Q: How does a small helical binder hold on to a surface where greasy side chains lie among acidic ones? It has to cover the first kind without burying the charges of the second unpaired. The target here is the glycine cleavage system H protein of Rhizobium etli.

Target sequence: MLKFTAEHEWLELDGDVATVGITTYAVEQLGDLVFVELPEVGKSFSKNDDAATVESVKAASEVYCPLDGEITAVNDAIVADPSLINSDPQGAGWFFKLKLKNRADADGLLDEAAYKELIA

Starting minibinder: SSASKLSEEEQRELFESVLEELERKDPRLLESFERFVEGEISIQEVMKIFTAIVAKYFPNIDRKLQTIVLRQYLKLLKAIQELRERQ

Predicted complex (target, then binder):
Amino acid sequence: MLKFTAEHEWLELDGDVATVGITTYAVEQLGDLVFVELPEVGKSFSKNDDAATVESVKAASEVYCPLDGEITAVNDAIVADPSLINSDPQGAGWFFKLKLKNRADADGLLDEAAYKELIA
Amino acid sequence: SSASKLSEEEQRELFESVLEELERKDPRLLESFERFVEGEISIQEVMKIFTAIVAKYFPNIDRKLQTIVLRQYLKLLKAIQELRERQ
């Protein structure tokens, strides 16, 4: 199940675990990415906490934790090669996996149609 | 965690120490930097090369120290790129 935030994060839900990244729209606004900092596995975040950082040639941006949860995995491949985010932002360009504190919180996030309306 | 509390000066000193060691160990560091300065490769390409060199010679580096080193190199590259664009 695919969900989105107004801050241009996507979530792919599988049970109570979300895979999180930034949208194609966010990547287009940032440009070529050159640096990524990911959170520590095992760290807990509240919704809207700063969880990761991305940097392009022209800008740096925070990636917010979209829901309350605990980091269970991070994508070391995008640290080694941030251009994976440029080429496949909603696939191989994923950032971290988040074990949700309360899975029902995801119901308040945007579906794809609502997100497309937001960025139109 | 103690790495995230380093002052800007301490971060620069760490970076310079790492850079000096990598320069002695891997000719790709200087070669890729020079190609970047000459406009032959992009900042994205040179950062990827630098990240690979750091991983090769410091495979057990603390993640926060790695972040400091990578961000310091990126800061240097961005400064060079900005100077070229003003000319």
């Amino acid at each position: 199940m695919l969900k989105f935030t107004a801050e241009h994060e996507w979530l792919e839900l599988d049970g109570d675990v979300a895979t999180v990244g930034i949208t194609t729209y966010a990547v287009e606004q940032l440009g070529d990415l050159v640096f990524v900092e990911l959170p520590e596995v095992g760290k807990s975040f509240s919704k809207n906490d700063d969880a990761a950082t991305v940097e392009s040639v022209k800008a740096a941006s925070e990636v917010y934790c979209p829901l309350d949860g605990e980091i269970t995995a991070v994508n070391d491949a995008i640290v080694a090669d941030p251009s994976l985010i440029n080429s496949d932002p909603q696939g191989a360009g994923w950032f971290f996996k988040l074990k949700l504190k309360n899975r029902a919180d995801a119901d308040g996030l945007l579906d794809e149609a609502a997100y497309k309306e937001l960025i139109a | 965690s103690s790495a995230s509390k380093l002052s800007e000066e301490e971060q620069r000193e760490l970076f310079e120490s790492v850079l000096e060691e990598l320069e002695r160990k891997d000719p790709r560091l200087l070669e890729s930097f020079e190609r970047f300065v000459e406009g032959e490769i992009s900042i994205q390409e040179v950062m990827k090369i630098f990240t690979a060199i750091v991983a090769k010679y410091f495979p057990n580096i603390d993640r926060k120290l790695q972040t400091i080193v990578l961000r310091q190199y990126l800061k240097l590259l961005k400064a060079i790129q900005e100077l070229r664009e003003r000319q």

A: All structures and binding outcomes here are computed, not measured. The 87-residue binder meets the target through its third and fourth helices. Target residues are always identified as such; all others belong to the binder.

Q: Is the variant with M47F and K78A predicted to bind more strongly than the starting design?

A: No, it appears to bind far more weakly, and no reliable complex emerges. Met47, in helix 3, only grazes target Val34. Lys78, in helix 4, forms a salt bridge with target Glu55, hydrogen-bonds to the backbone of target Ser56 and rests on target Val57. Alanine can make neither polar link, and phenylalanine may crowd the interface, so either substitution could be responsible.

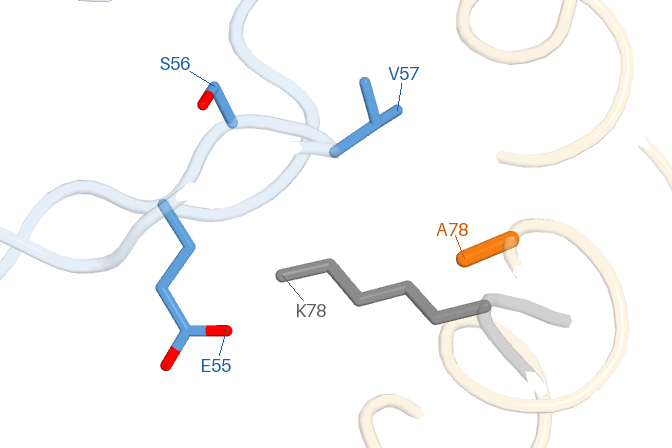
K78A near target Glu55, Ser56 and Val57, with the old side chain gray, the new one orange and target residues blue. These views use one predicted model apiece and draw its polar contacts as dashes; the text follows the consensus of the predictions, so the two can differ.

Q: Would A55L with R63M be considered an affinity-maturing change?

A: Yes, predicted affinity matures, and this variant becomes the current lead. Position 55, in helix 3, has no lasting contact either way. In helix 4, Arg63 skims target Leu38, whereas Met63 settles against target Glu37 and Val79, plausibly because a flexible, nonpolar chain suits that patch. Lys64 also gains a salt bridge to target Glu37, while Lys78 loses its links to target Glu55 and Ser56. The credit cannot be divided between the substitutions.

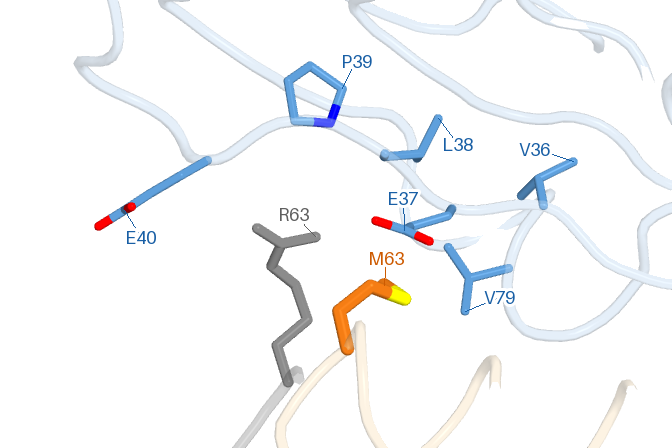
R63M with target Glu37, Leu38 and Val79.

Q: What is the expected outcome of R28A with M63R?

A: Likely impaired relative to the current lead. Position 28, in helix 2, stays clear of the target. The restored Arg63 gives up methionine's packing and merely brushes target Leu38, Pro39 and Asp76. That supports methionine here, although R28A could contribute indirectly.

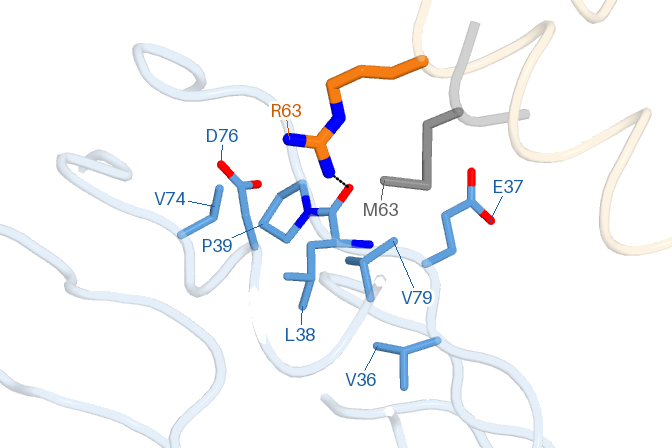
M63R with target Glu37, Leu38, Pro39, Asp76 and Val79.

Q: Does Q44F make a better or a worse binder?

A: A much worse one, by prediction. Gln44, in helix 3, lies against target Asp32 and hydrogen-bonds to target Asn86 and the backbone of target Leu33. Phenylalanine touches target Asp32, Leu33, Val34 and Ser83 but cannot make those bonds, and Met63 loses its packing too. Broader contact apparently does not repay leaving polar groups unpartnered.

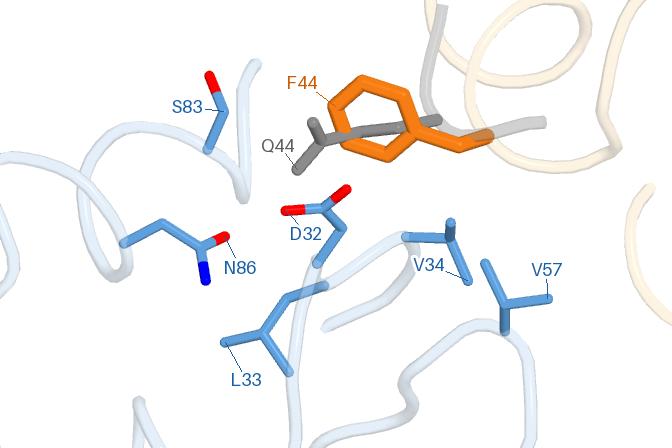
Q44F with target Asp32, Leu33, Val34, Ser83 and Asn86.

Q: Is A3Q with E16M favourable or unfavourable for binding?

A: Neither; the pair looks neutral in the model, so the current lead stays. Position 3 is in the opening loop and position 16 in helix 1, and neither engages the target before or after.

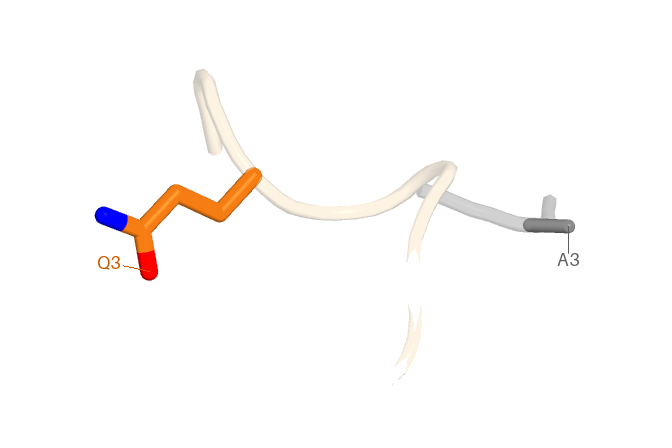
A3Q, with the old binder laid onto the new pose and no target residue near enough to draw.

Q: Where does A3Q alone stand relative to the current lead?

A: Level with it in predicted binding. Glutamine, like alanine, finds no partner on the target, and it is not kept.

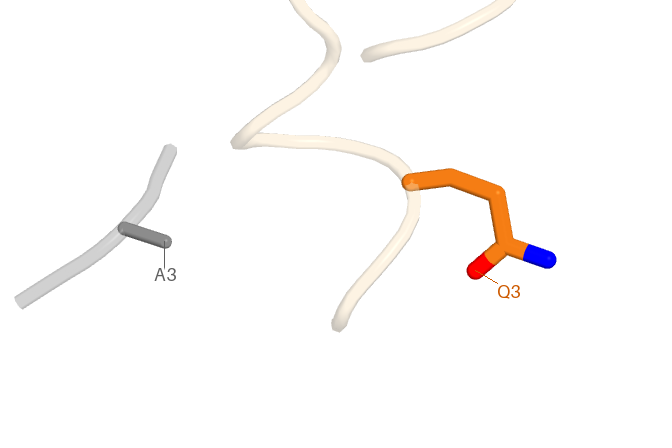
A3Q alone, with the old binder overlaid on the new pose and no target residue within drawing range.

Q: Is the variant with Q44H and R71I predicted to bind more strongly?

A: No, it appears far weaker, with no dependable binding arrangement. Arg71, in helix 4, lies on target Phe35 and pairs with target Glu55, and isoleucine cannot supply that charge. Histidine may also miss the hydrogen-bond geometry of Gln44. Both polar anchors change together, so neither takes the blame alone.

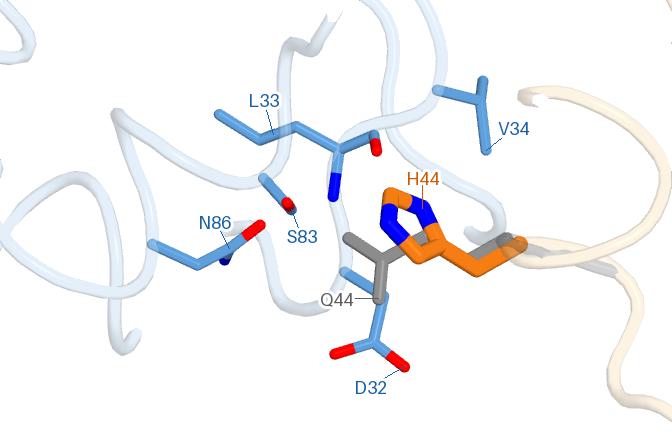
Q44H laid onto the earlier design's pose, near target Asp32, Leu33 and Asn86.

Q: Would L74Y mature affinity?

A: No, it sharply erodes predicted affinity, and the model cannot place the binder with confidence. Leu74, in helix 4, fits against target Val34 and Glu55. A larger, rigid ring tipped with a hydroxyl probably has no room there.

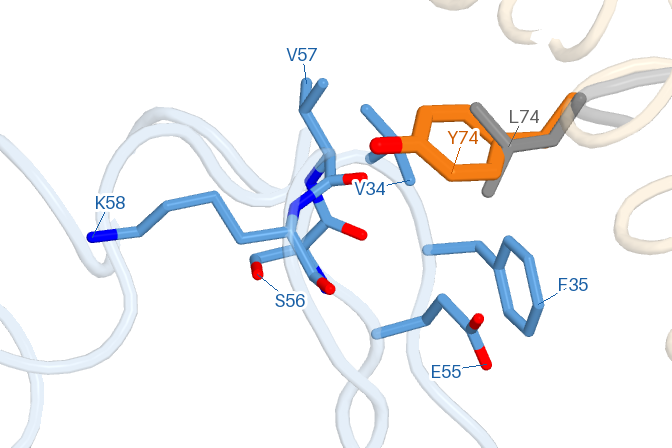
L74Y laid onto the earlier design's pose, near target Val34, Phe35 and Glu55.

Q: What outcome is expected from I43K with K48Y?

A: Likely severely impaired, with no trustworthy complex to inspect. In helix 3, Ile43 covers target Val57 and Lys48 forms a salt bridge with target Asp81. The variant puts a charge beside a nonpolar residue and removes one beside an acid, and either could be costly.

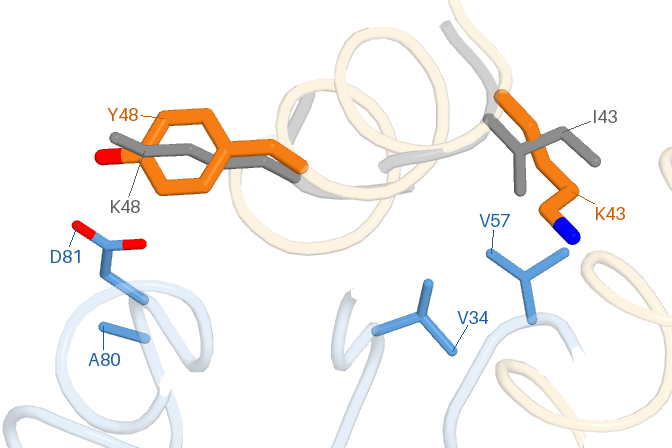
I43K and K48Y laid onto the earlier design's pose, with target Val34, Val57, Ala80 and Asp81.

Q: Do I43M and L65F make a better or a worse binder?

A: Neither; predicted binding stays comparable, and the pair is not adopted. Met43 keeps the contact with target Val57 and also reaches target Val34, while position 65, in helix 4, remains off the interface. Arg71 gains a salt bridge to target Glu37, but Met47 and Met63 lose packing, so gains and losses may cancel.

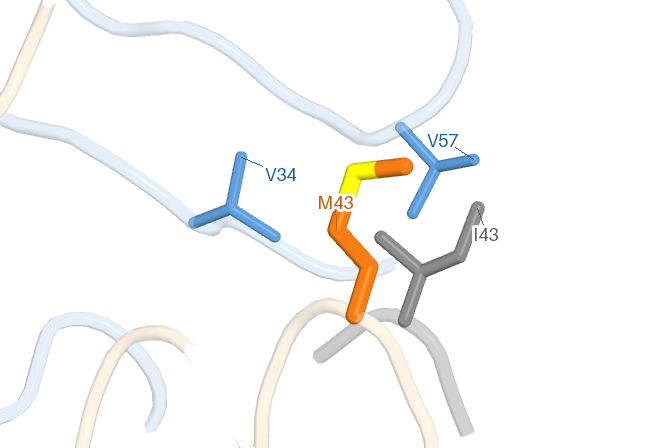
I43M with target Val34 and Val57.

Q: Is D62E with K78R favourable or unfavourable?

A: Neither; it is predicted to be neutral, leaving the current lead in place. Position 62 sits in a loop without steady target contact. In this lead, Lys78 hydrogen-bonds to the backbone of target Val57, and arginine, another long, positive donor, does the same.

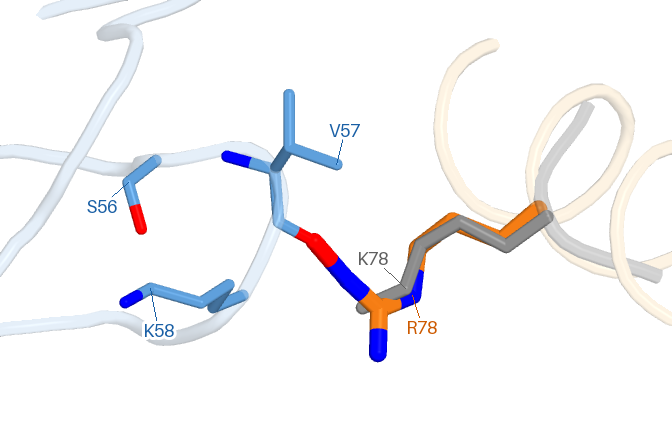
K78R with target Ser56, Val57 and Lys58.

Q: Where does K48E stand against the current lead?

A: Far behind in the prediction, which finds no convincing docked arrangement. Lys48 rests on target Asp81 and pairs with its charge. Glutamate presumably turns that attraction into repulsion.

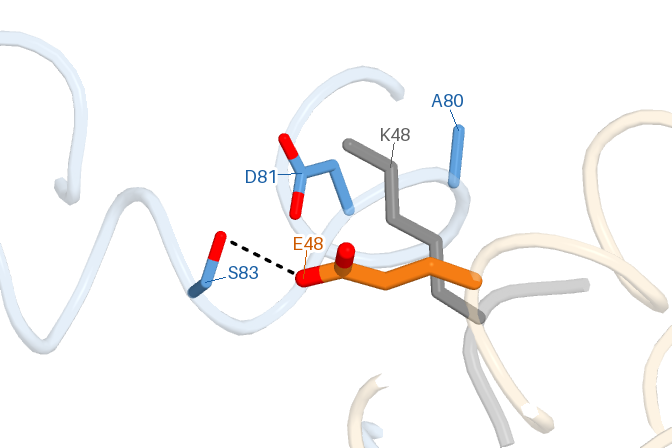
K48E laid onto the earlier design's pose, near target Ala80, Asp81 and Ser83.

Q: Is the variant with M63F and K78R predicted to bind more strongly?

A: No, it appears to bind much more weakly. Arg78 looks well partnered, pairing with target Glu55 and bonding to the backbone of target Ser56 and Val57. Phe63 keeps target Glu37 but trades target Val79 for Leu38, and both Lys64 and Thr67 lose polar links to that glutamate. Since K78R is tolerated alongside D62E, suspicion falls on the rigid ring at 63.

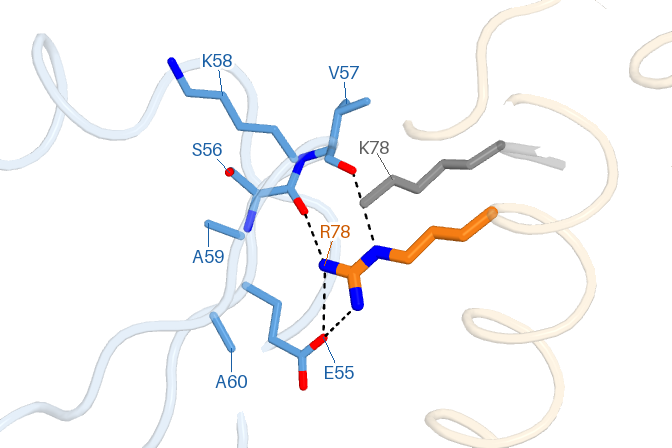
K78R with target Glu55, Ser56 and Val57.

Q: Would E9A with T51A count as affinity-maturing?

A: Yes, modelled affinity improves, and this variant becomes the current lead. Position 9, in helix 1, makes no steady contact. In helix 3, Thr51 hardly meets target Val79 and Ala80, whereas Ala51 sits against that alanine, so a smaller side chain may allow a closer approach. Met63 shifts from target Glu37 toward Asp76, and Lys64 from target Glu37 to Glu40. Neither substitution is tested alone.

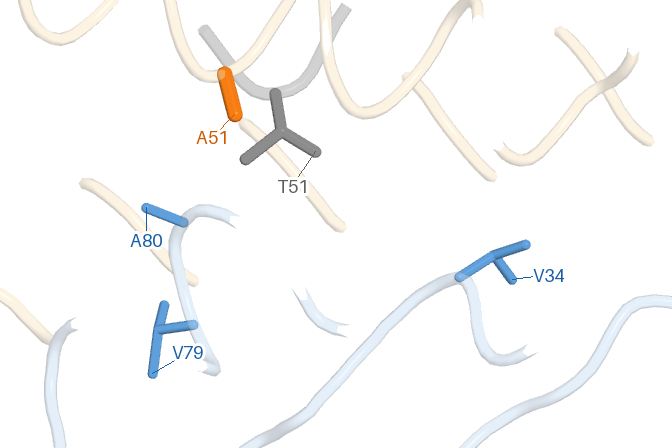
T51A with target Val34, Val79 and Ala80.

Q: What is the expected outcome of R71M with K78L?

A: Likely heavily impaired. In the current lead, both Arg71 and Lys78 form salt bridges with target Glu55. Met71 still lies on target Phe35 but has no charge, and Leu78 lets go of the target, including the backbone of its Ser56. Leaving that glutamate unpaired is a plausible cause.

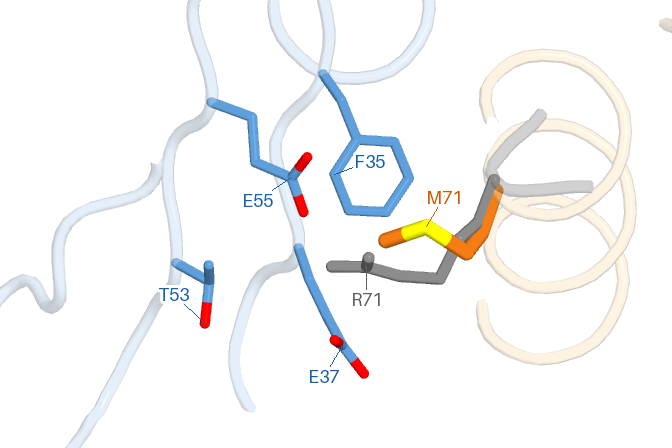
R71M with target Phe35, Glu37 and Glu55.

Q: Do Q44L and L55A give a better or a worse binder?

A: A worse one, as modelled. Leu44 touches target Asp32 and Val34 but forfeits the hydrogen bonds to target Leu33 and Asn86. Ala55 loses leucine's faint touch on target Ala80, and Lys48 and Ala51 lose their contacts as well. The result fits a need for glutamine at 44, though L55A may share the cost.

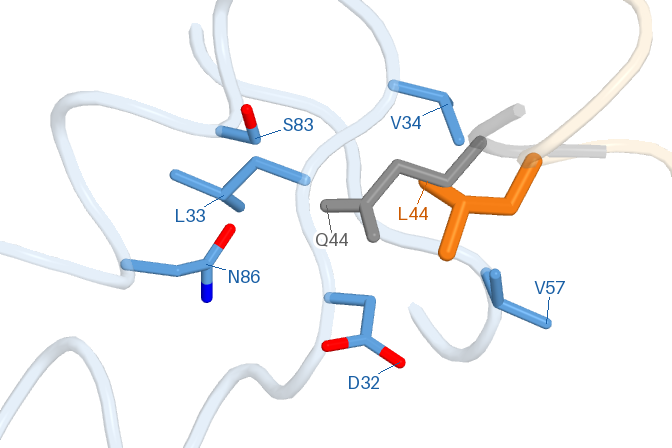
Q44L with target Asp32, Leu33, Val34 and Asn86.

Q: Is K48M favourable or unfavourable?

A: Unfavourable, according to the prediction. Methionine still leans on target Asp81, but the salt bridge is gone. Together with K48E, this suggests that the positive charge matters beyond the side chain's shape.

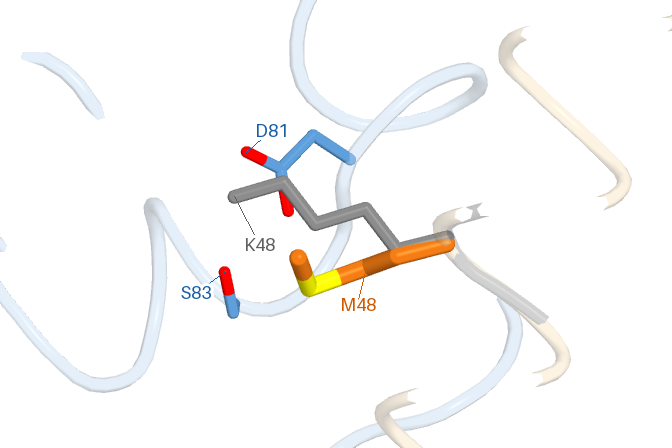
K48M with target Asp81 and Ser83.

Q: Where does I43M alone stand relative to the current lead?

A: Ahead in predicted binding, so it is kept. Isoleucine touches only target Val57, while the longer methionine spans target Val34 and Val57. That wider nonpolar cover apparently outweighs Gln44 slipping off target Val34 and Gln66 off target Val79. The earlier neutral result could reflect either the accompanying L65F or the different lead.

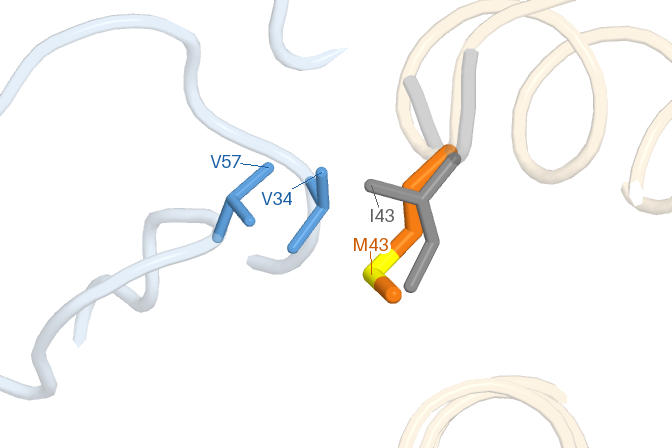
I43M alone, with target Val34 and Val57.

Q: Which design is best overall?

A: This last variant, which carries E9A, I43M, T51A, A55L and R63M. It is predicted to bind far better than the start, with a confidently modelled interface.

Final sequence: SSASKLSEAEQRELFESVLEELERKDPRLLESFERFVEGEISMQEVMKIFAAIVLKYFPNIDMKLQTIVLRQYLKLLKAIQELRERQ

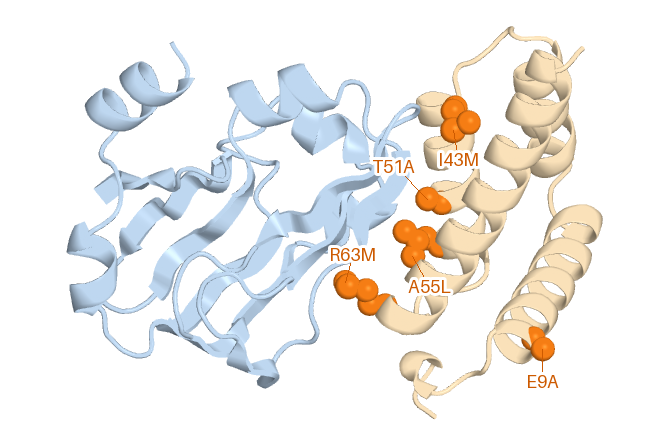
The final complex, with the target pale blue, the binder pale orange and side chains that differ from the start as orange spheres.

Q: What does this target want from a binder?

A: The predictions favor polar anchors around closely fitted nonpolar packing. Gln44 supplies hydrogen bonds to target Asn86 and the Leu33 backbone. Positive side chains meet the acids: Lys48 at target Asp81, Lys64 at target Glu40, Arg71 at target Glu37 and Glu55, and Lys78 at target Glu55, where arginine also seems acceptable.

For packing, they favor flexible methionines, at 43 over target Val34 and Val57 and at 63 against target Val74 and Asp76. A small Ala51 faces target Ala80, though its benefit is seen only alongside E9A. Leu74 covers target Val34 and Phe35, joined on that ring by Thr67 and Leu70, which are never varied.

The predictions argue against replacing the polar anchors with nonpolar side chains, facing target Asp81 with another acid, or putting bulky aromatic rings at 44, 74 and probably 63.